# Editing a nanobody against the active-site face of thioredoxin

The surface of thioredoxin covered by this nanobody lay around the active site, where an exposed tryptophan, several prolines and stretches of accessible backbone were bordered by charged side chains.

Target sequence: MSATIKVTDETWDAEVIQSSEPVLVDFWAEWCPPCVRIAPVLEALAGEYAGKAKIVKLNTDENPALAQKFKVMSIPVLMLFKDGQPVDSLVGAHPKPAITGMLNKAL

Starting nanobody: EVQLVESGGGVVQPGGSLRLSCAASGFVFSLYPKYWYRQAAGIERELIASINGGGRAYYVDSVKGRFTISRDNSENTMYLQMNSLRAEDTGLYYCATPEDRGDYYEQVWGQGTLVTVSS

The two are predicted to dock like this:
Amino acid sequence: MSATIKVTDETWDAEVIQSSEPVLVDFWAEWCPPCVRIAPVLEALAGEYAGKAKIVKLNTDENPALAQKFKVMSIPVLMLFKDGQPVDSLVGAHPKPAITGMLNKAL
Amino acid sequence: EVQLVESGGGVVQPGGSLRLSCAASGFVFSLYPKYWYRQAAGIERELIASINGGGRAYYVDSVKGRFTISRDNSENTMYLQMNSLRAEDTGLYYCATPEDRGDYYEQVWGQGTLVTVSS
């Protein structure tokens, strides 16, 4: 079972908005090499942050309405949600310390 | 650098049809999604249709059944067929596609083509 969680239009409210933990959302697409390059880092972080923060993946080709709603005009974007609201984001493929820095500020 | 040029806009009566074209240059890969957005006066641009690399189309509810997005990879052109046009469809129509920026992809836009639906 992957430590990251796939989210879609149908599961967004339950997985992201209603979450009691901070949620890091990875906006990605299969044709996007930098999106694919950060996937192993996100998988490792999902395990490391189990019980503290949730890491989920939203495919923008499959869920274009959500990408538009949050004005995601670039990928990859890592967008951090807390209490159902976006509170931070990173654009592009960033190394692990940048991602952990963002996550740790929200704990 | 990807450049996009929309055409085919014009004035049409309610119930009419228009076909918009988006000519691309620079690079347009068949794997990348293509988008149509529209912007009514005083409103932010909204996504109305998309087509992904595999040919799967998405439409917002307000245009579903009336609009059809398509593309011709051999001509580097995408299209929006608009049928049963309504006054609410009036606006500036933009095509968009991702452009490679190295460590990320960013949407790029055309200049837009104006569609006016009025009696």

All structures and outcomes described here came from computation, and none was measured experimentally. Residues are numbered sequentially along each chain, without an antibody numbering scheme.

In the starting model, binder residues Y32, P33, P98 and Y105 gathered around target W31. The binder's CDR3 loop formed backbone hydrogen bonds with target M73, I75 and A93, while CDR2 lay against target D61, P64 and A65. Each round began from the best design so far, and only edits that improved the prediction were carried forward.

## 1. P33->A

Binder P33, in CDR1, rested against target W31. With alanine in its place, the design was predicted to bind far worse. The alanine only grazed target W31 and D61, suggesting that the proline ring supplied packing, and perhaps loop rigidity, that a methyl group could not.

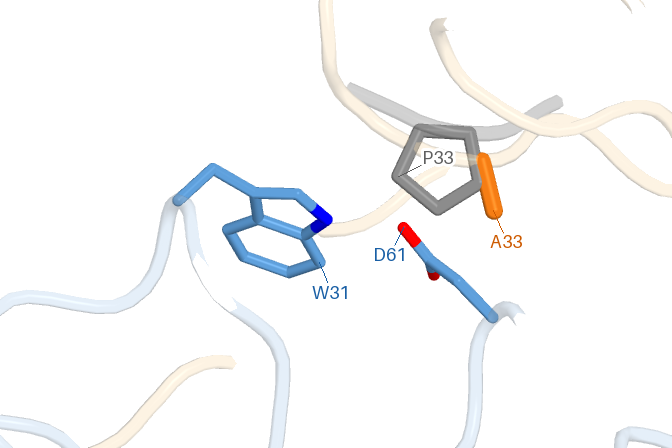
P33->A is shown with the old side chain in gray, the new one in orange, and target W31 and D61 in blue. Here and below, any dashes link polar atoms that lie close in one sampled model; the text follows the consensus of the predictions, so the two can differ.

## 2. G102->L/D103->M

In CDR3, G102 lay at the fringe of target P34 and R37, while D103 formed a salt bridge with target R37 and a backbone hydrogen bond with target A93. Predicted binding was far worse with leucine and methionine here. The methionine kept the backbone bond and leaned on A93, but the salt bridge vanished and the leucine added little. Losing the charge pair was a likely cause, although the edits were not separated.

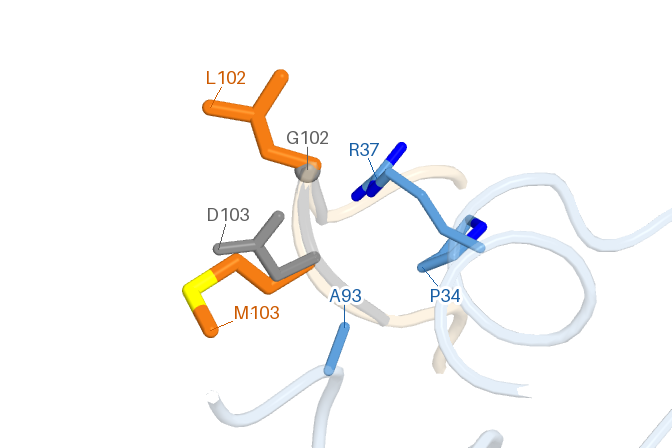
G102->L/D103->M is shown with target P34, R37 and A93.

## 3. Y104->H

Histidine replaced binder Y104, a CDR3 residue lying against target V91. Predicted binding was essentially unchanged, and tyrosine stayed. The histidine still met V91, and binder E106 gained contact with target S74, so a smaller ring appeared tolerable.

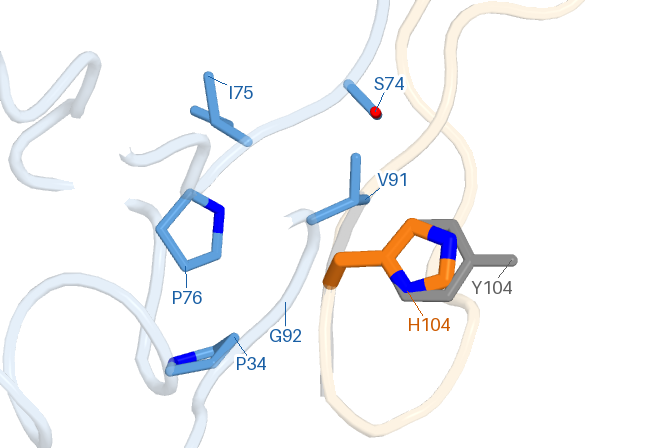
Y104->H is shown among target P34, S74, I75, P76, V91 and G92.

## 4. P33->W/D103->F

Aromatic residues replaced binder P33, which touched target W31, and binder D103, the partner of target R37 and A93. This design was predicted to bind far worse. The nanobody adopted a different pose, with the tryptophan against target M73, S74 and I75 and the phenylalanine only skimming target D88, S89 and V91. Added bulk, the lost salt bridge or both probably disfavored the original arrangement.

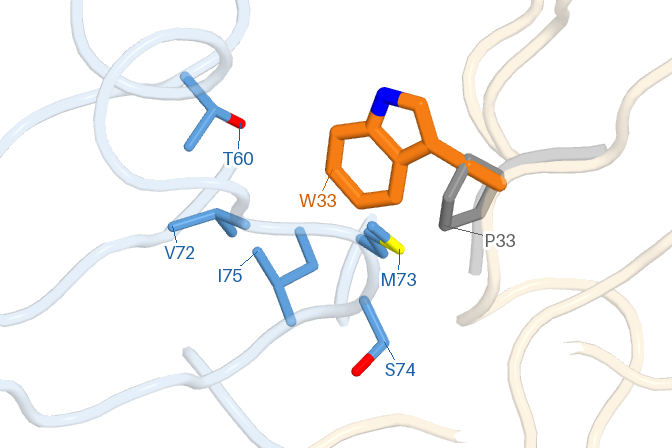
P33->W is shown near target T60, V72, M73, S74 and I75, with the old binder laid onto the new pose.

## 5. G102->K/Y105->L

Lysine replaced binder G102, at the edge of target P34 and R37. Leucine replaced binder Y105, which covered target W31, C32, P33 and P34 and shared a backbone hydrogen bond with target I75. The pair made predicted binding far worse. The leucine kept that bond but missed target P33; elsewhere, binder Y104 gained target S74 and binder L47 lost target P64. Reduced coverage of the active site may have mattered, as may a positive charge near R37.

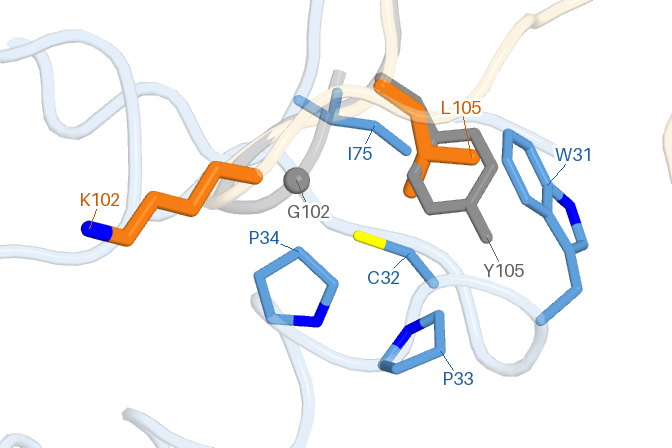
G102->K/Y105->L is shown with target W31, C32, P33, P34 and I75.

## 6. S50->Y/N52->H

In CDR2, S50 brushed target P64 and N52 sat against target D61. Enlarging them to tyrosine and histidine gave a design predicted to bind far worse. The complex could not be modelled reliably, so there were no new contacts to interpret, and crowding remained only a possibility.

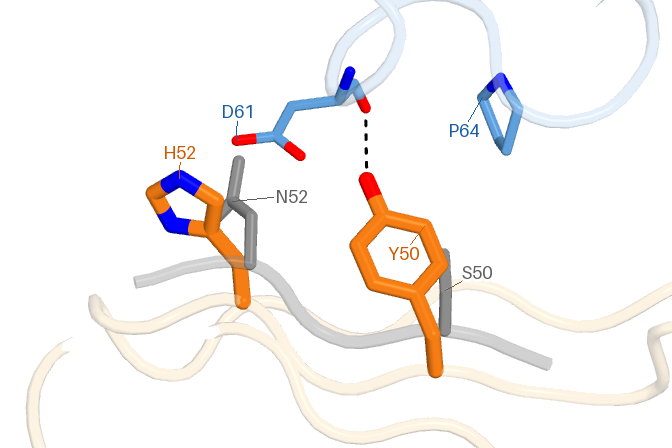
S50->Y/N52->H is shown with target D61 and P64.

## 7. Y32->V/P98->F

Binder Y32 in CDR1 and P98 in CDR3, both touching target W31, became valine and phenylalanine. The result was predicted to bind better and became the best design so far. Both new residues still met W31, and the phenylalanine also reached target S74 and I75. Its ring plausibly filled space between the two target loops, though this round could not apportion credit between the edits.

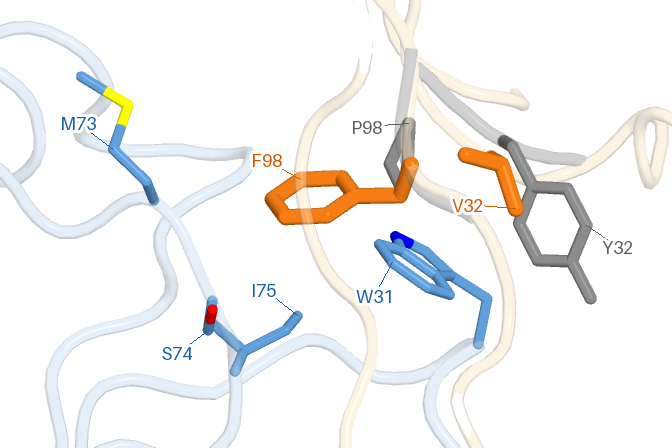
Y32->V/P98->F is shown with target W31, M73, S74 and I75.

## 8. S50->L

Binder S50, in marginal contact with target P64, was changed alone to leucine. The model predicted worse binding. Although the leucine settled against P64, binder P33 and N52 both lost contact with target D61. The larger side chain seemed to gain its contact at its neighbors' expense.

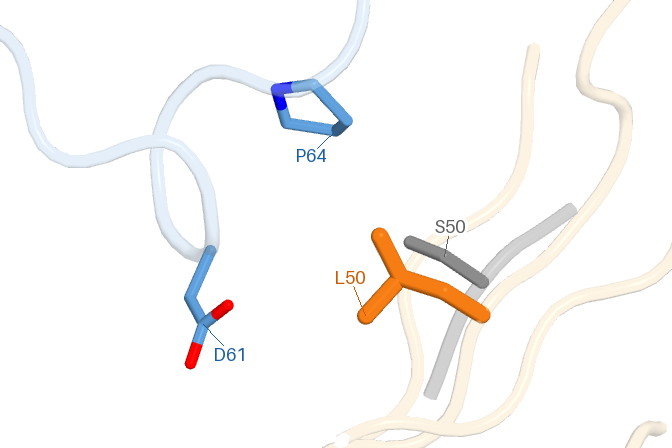
S50->L is shown beside target D61 and P64.

## 9. V32->W/S50->I

Tryptophan replaced binder V32, which touched target W31, and isoleucine replaced binder S50, just within reach of target P64. Far worse binding was predicted. The new residues lay against those same partners, but binder P33 lost target D61 and binder L47 lost P64. The extra volume may have wedged the surfaces apart.

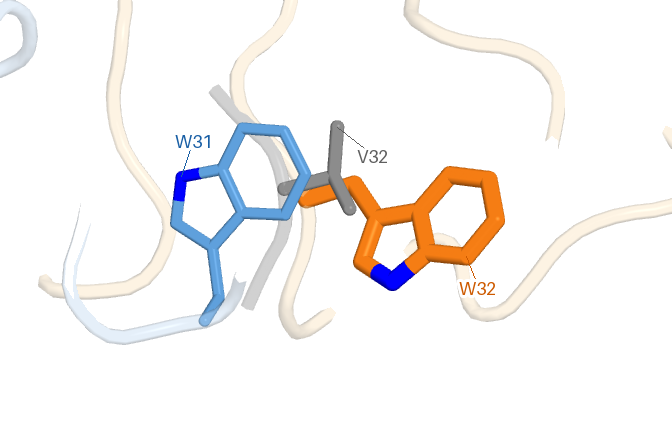
V32->W is shown beside target W31.

## 10. S50->M/Y105->L

Binder S50, near target P64, became methionine, and binder Y105, spanning target W31 to P34, became leucine. This variant was predicted to bind worse. The methionine met target D61 while binder P33 and N52 lost it, and the leucine again fell short of target P33. Both patterns had appeared before, and either could have contributed.

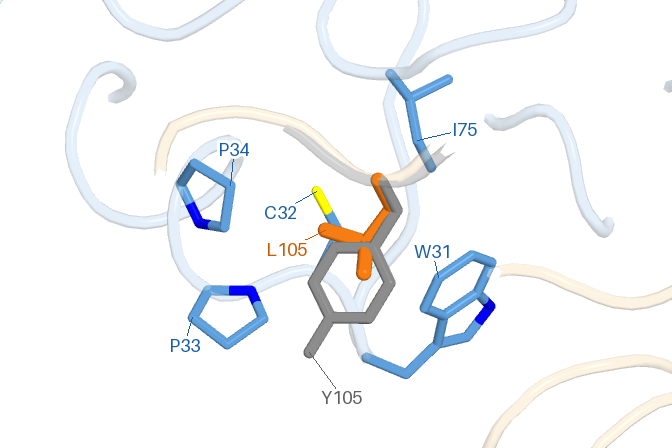
Y105->L is shown with target W31, C32, P33, P34 and I75.

## 11. N52->T

Threonine was placed at binder position 52, where asparagine had rested against target D61. The edited nanobody was predicted to bind better, so T52 joined V32 and F98 in the best design so far. The threonine touched the same target residue, leaving the gain unexplained by contacts, though its compact, branched shape may have fitted more comfortably.

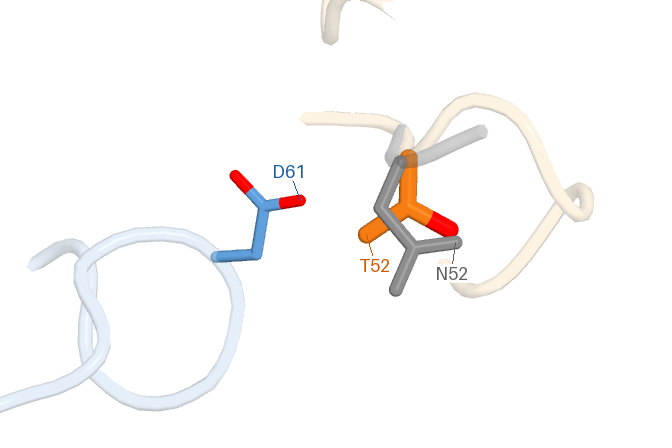
N52->T is shown beside target D61.

## 12. V32->F

Binder V32, against target W31, was enlarged to phenylalanine. Predicted binding stayed about level, and valine was retained. The ring still met W31, while binder Y58 gained target A65 and binder F98 lost target S74. Position 32 therefore seemed able to hold an aromatic ring without profiting from it.

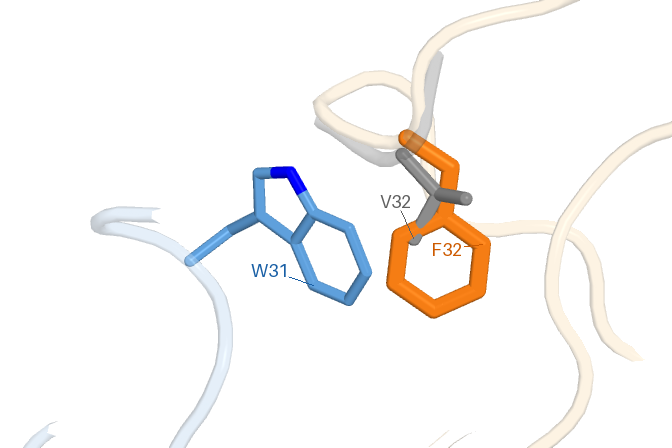
V32->F is shown beside target W31.

## 13. S50->N

Asparagine, polar but somewhat larger, replaced binder S50 at the margin of target P64. The design was predicted to bind worse. Contact with P64 remained faint and offered no explanation. Since leucine had also been unfavorable on its own, size appeared to matter more here than polarity.

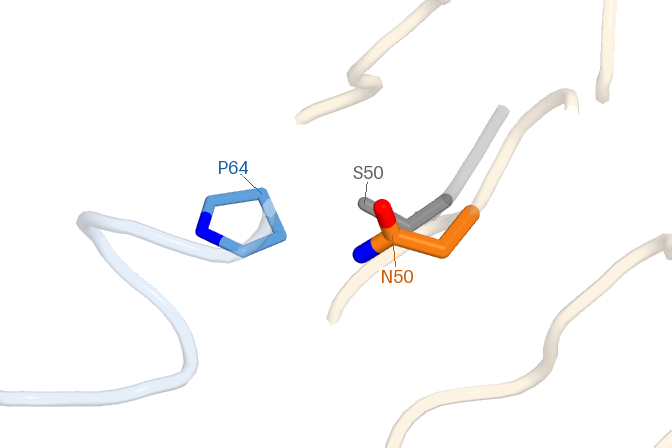
S50->N is shown beside target P64.

## 14. L31->Y/G102->Y

Tyrosines replaced binder L31, a CDR1 residue that grazed target W31, and binder G102, which grazed target P34 and R37. Together they worsened predicted binding. Binder Y31 made fuller contact with the target tryptophan and binder Y102 stayed peripheral, so the contacts did not account for the loss. CDR3 may have needed the backbone freedom of glycine.

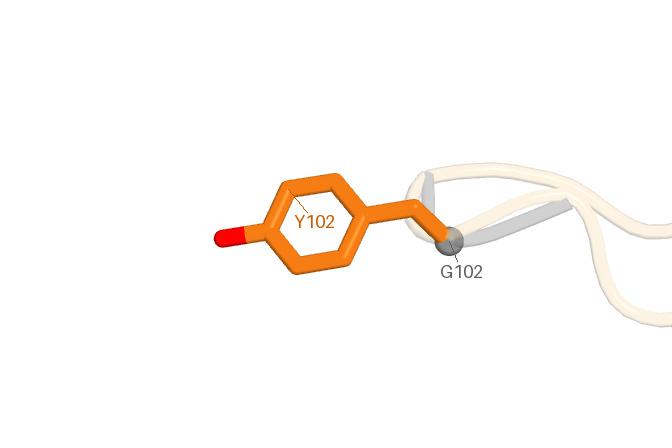
G102->Y is shown with no target residue close enough to be drawn.

## 15. F98->P/Q107->F

Binder F98, touching target W31, S74 and I75, reverted to proline. Phenylalanine replaced Q107 in CDR3, which lay against target M73 and hydrogen-bonded to its backbone. The design was predicted to bind about equally well and was not adopted. The proline touched only W31, while F107 preserved both interactions with M73. Binder Y37 gained a hydrogen bond to target Q68 and binder Y58 reached target A65, although binder L47 lost target P64. These gains, or the new ring, may have offset the reversion.

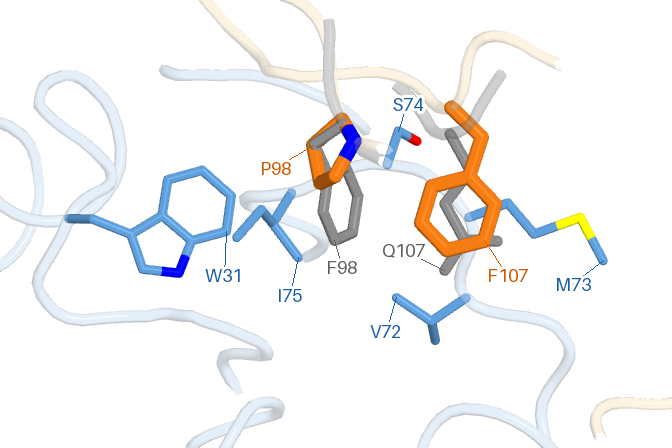
F98->P/Q107->F is shown with target W31, V72, M73, S74 and I75.

## 16. T52->E/Y58->R

Charged residues entered CDR2 at T52, which touched target D61, and Y58, which touched target P64. The prediction was for worse binding. The arginine hydrogen-bonded to the backbone of target D61 and E62, and binder R45 and S50 gained contacts with target Q68 and P64, respectively. However, the glutamate brought negative charge close to D61. That repulsion, the loss of the tyrosine ring or both probably outweighed the added contacts.

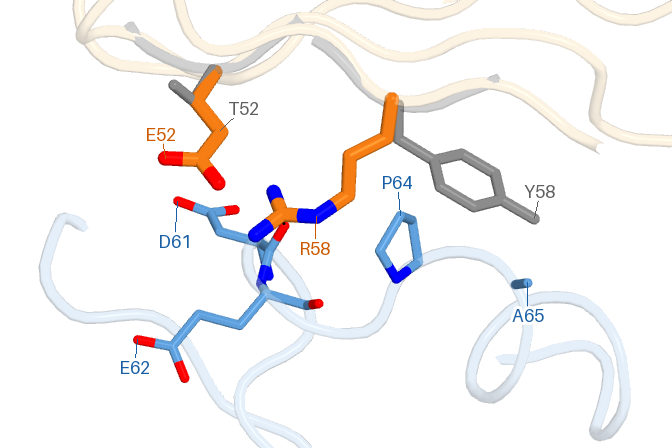
T52->E/Y58->R is shown with target D61, E62, P64 and A65.

## 17. Y58->V

Binder Y58, lying on target P64, was shortened to valine. This edit was predicted to make the nanobody bind worse. The valine still touched P64, and binder S50 now pressed against it too. Aromatic rings often stack favorably on proline, which suggested that the kind of contact mattered more than its mere presence.

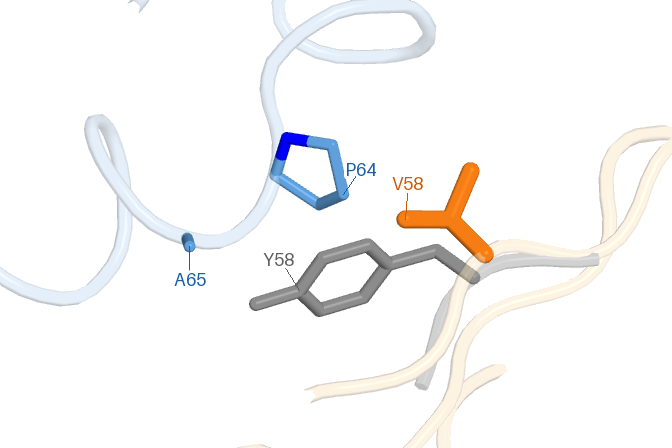
Y58->V is shown beside target P64 and A65.

## 18. E106->S

Serine replaced E106, a CDR3 residue with only glancing contact to target M73 and S74. There was no appreciable change in predicted binding, and glutamate remained. The serine was equally peripheral, implying that neither length nor charge contributed much here.

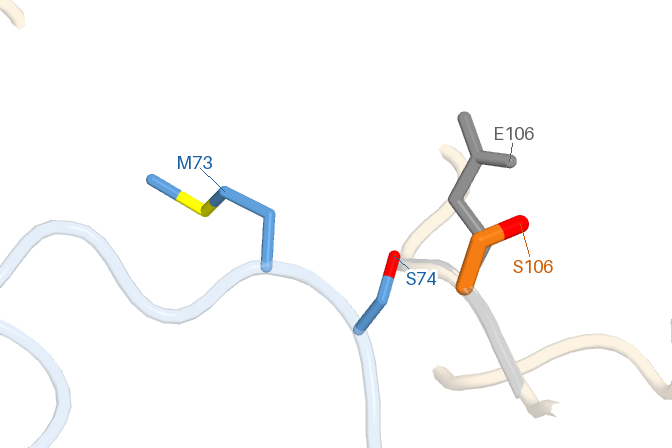
E106->S is shown beside target M73 and S74.

## 19. F98->Q

Binder F98, which bridged target W31, S74 and I75, became glutamine. The resulting design was predicted to bind worse. The glutamine retained only W31, and binder L47 lost target P64. This single edit supported the inference that a broad, nonpolar ring suited the site better than a flexible amide.

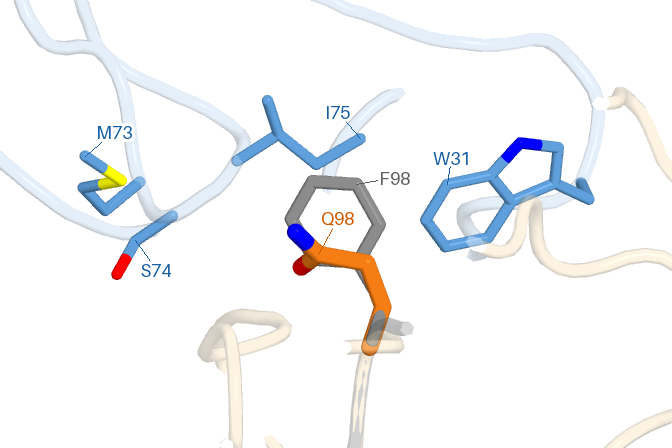
F98->Q is shown with target W31, M73, S74 and I75.

## The resulting design and the preferences of this surface

The best design overall carried Y32->V/N52->T/P98->F, from rounds 7 and 11. It was predicted to bind far better than the starting nanobody, and its interface was modelled with confidence.

Final nanobody: EVQLVESGGGVVQPGGSLRLSCAASGFVFSLVPKYWYRQAAGIERELIASITGGGRAYYVDSVKGRFTISRDNSENTMYLQMNSLRAEDTGLYYCATFEDRGDYYEQVWGQGTLVTVSS

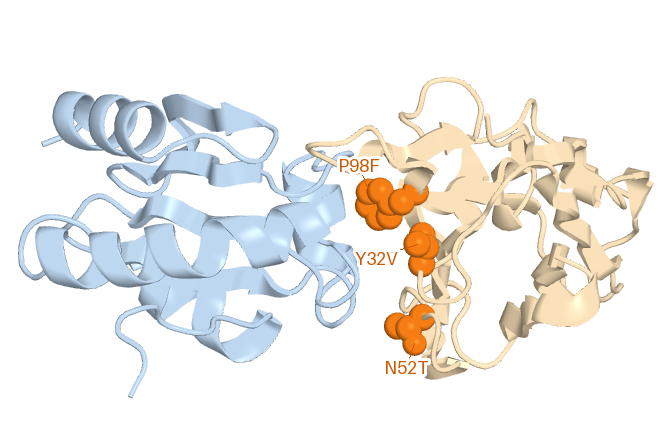
The whole final complex is shown with the target in pale blue, the binder in pale orange and the side chains that differ from the start as orange spheres.

The predictions favored a close, largely nonpolar fit around target W31, built from binder P33, F98 and Y105. Binder position 32 accepted valine or phenylalanine, and proline at 98 matched phenylalanine in a design that also carried F107. Backbone hydrogen bonds tied binder D103, Y105 and Q107 to target A93, I75 and M73, and D103 also paired with target R37. Keeping binder G102, D103 and Y105 was favored, although each was changed only alongside another edit. Binder positions 104 and 106 tolerated the replacements tried. The framework contacts, from E44 to target K71 and from L47 to target P64 and Q68, were never tested directly.

Opposite target D61 and P64, the predictions favored a small serine at binder position 50, a compact, neutral threonine at 52 and an aromatic ring at 58. They argued against enlarging binder S50, trimming binder P33 or Y58, or putting a polar amide at 98, and more tentatively against placing like charges beside target D61 or R37. An added contact was not enough in itself, particularly when neighboring residues lost theirs.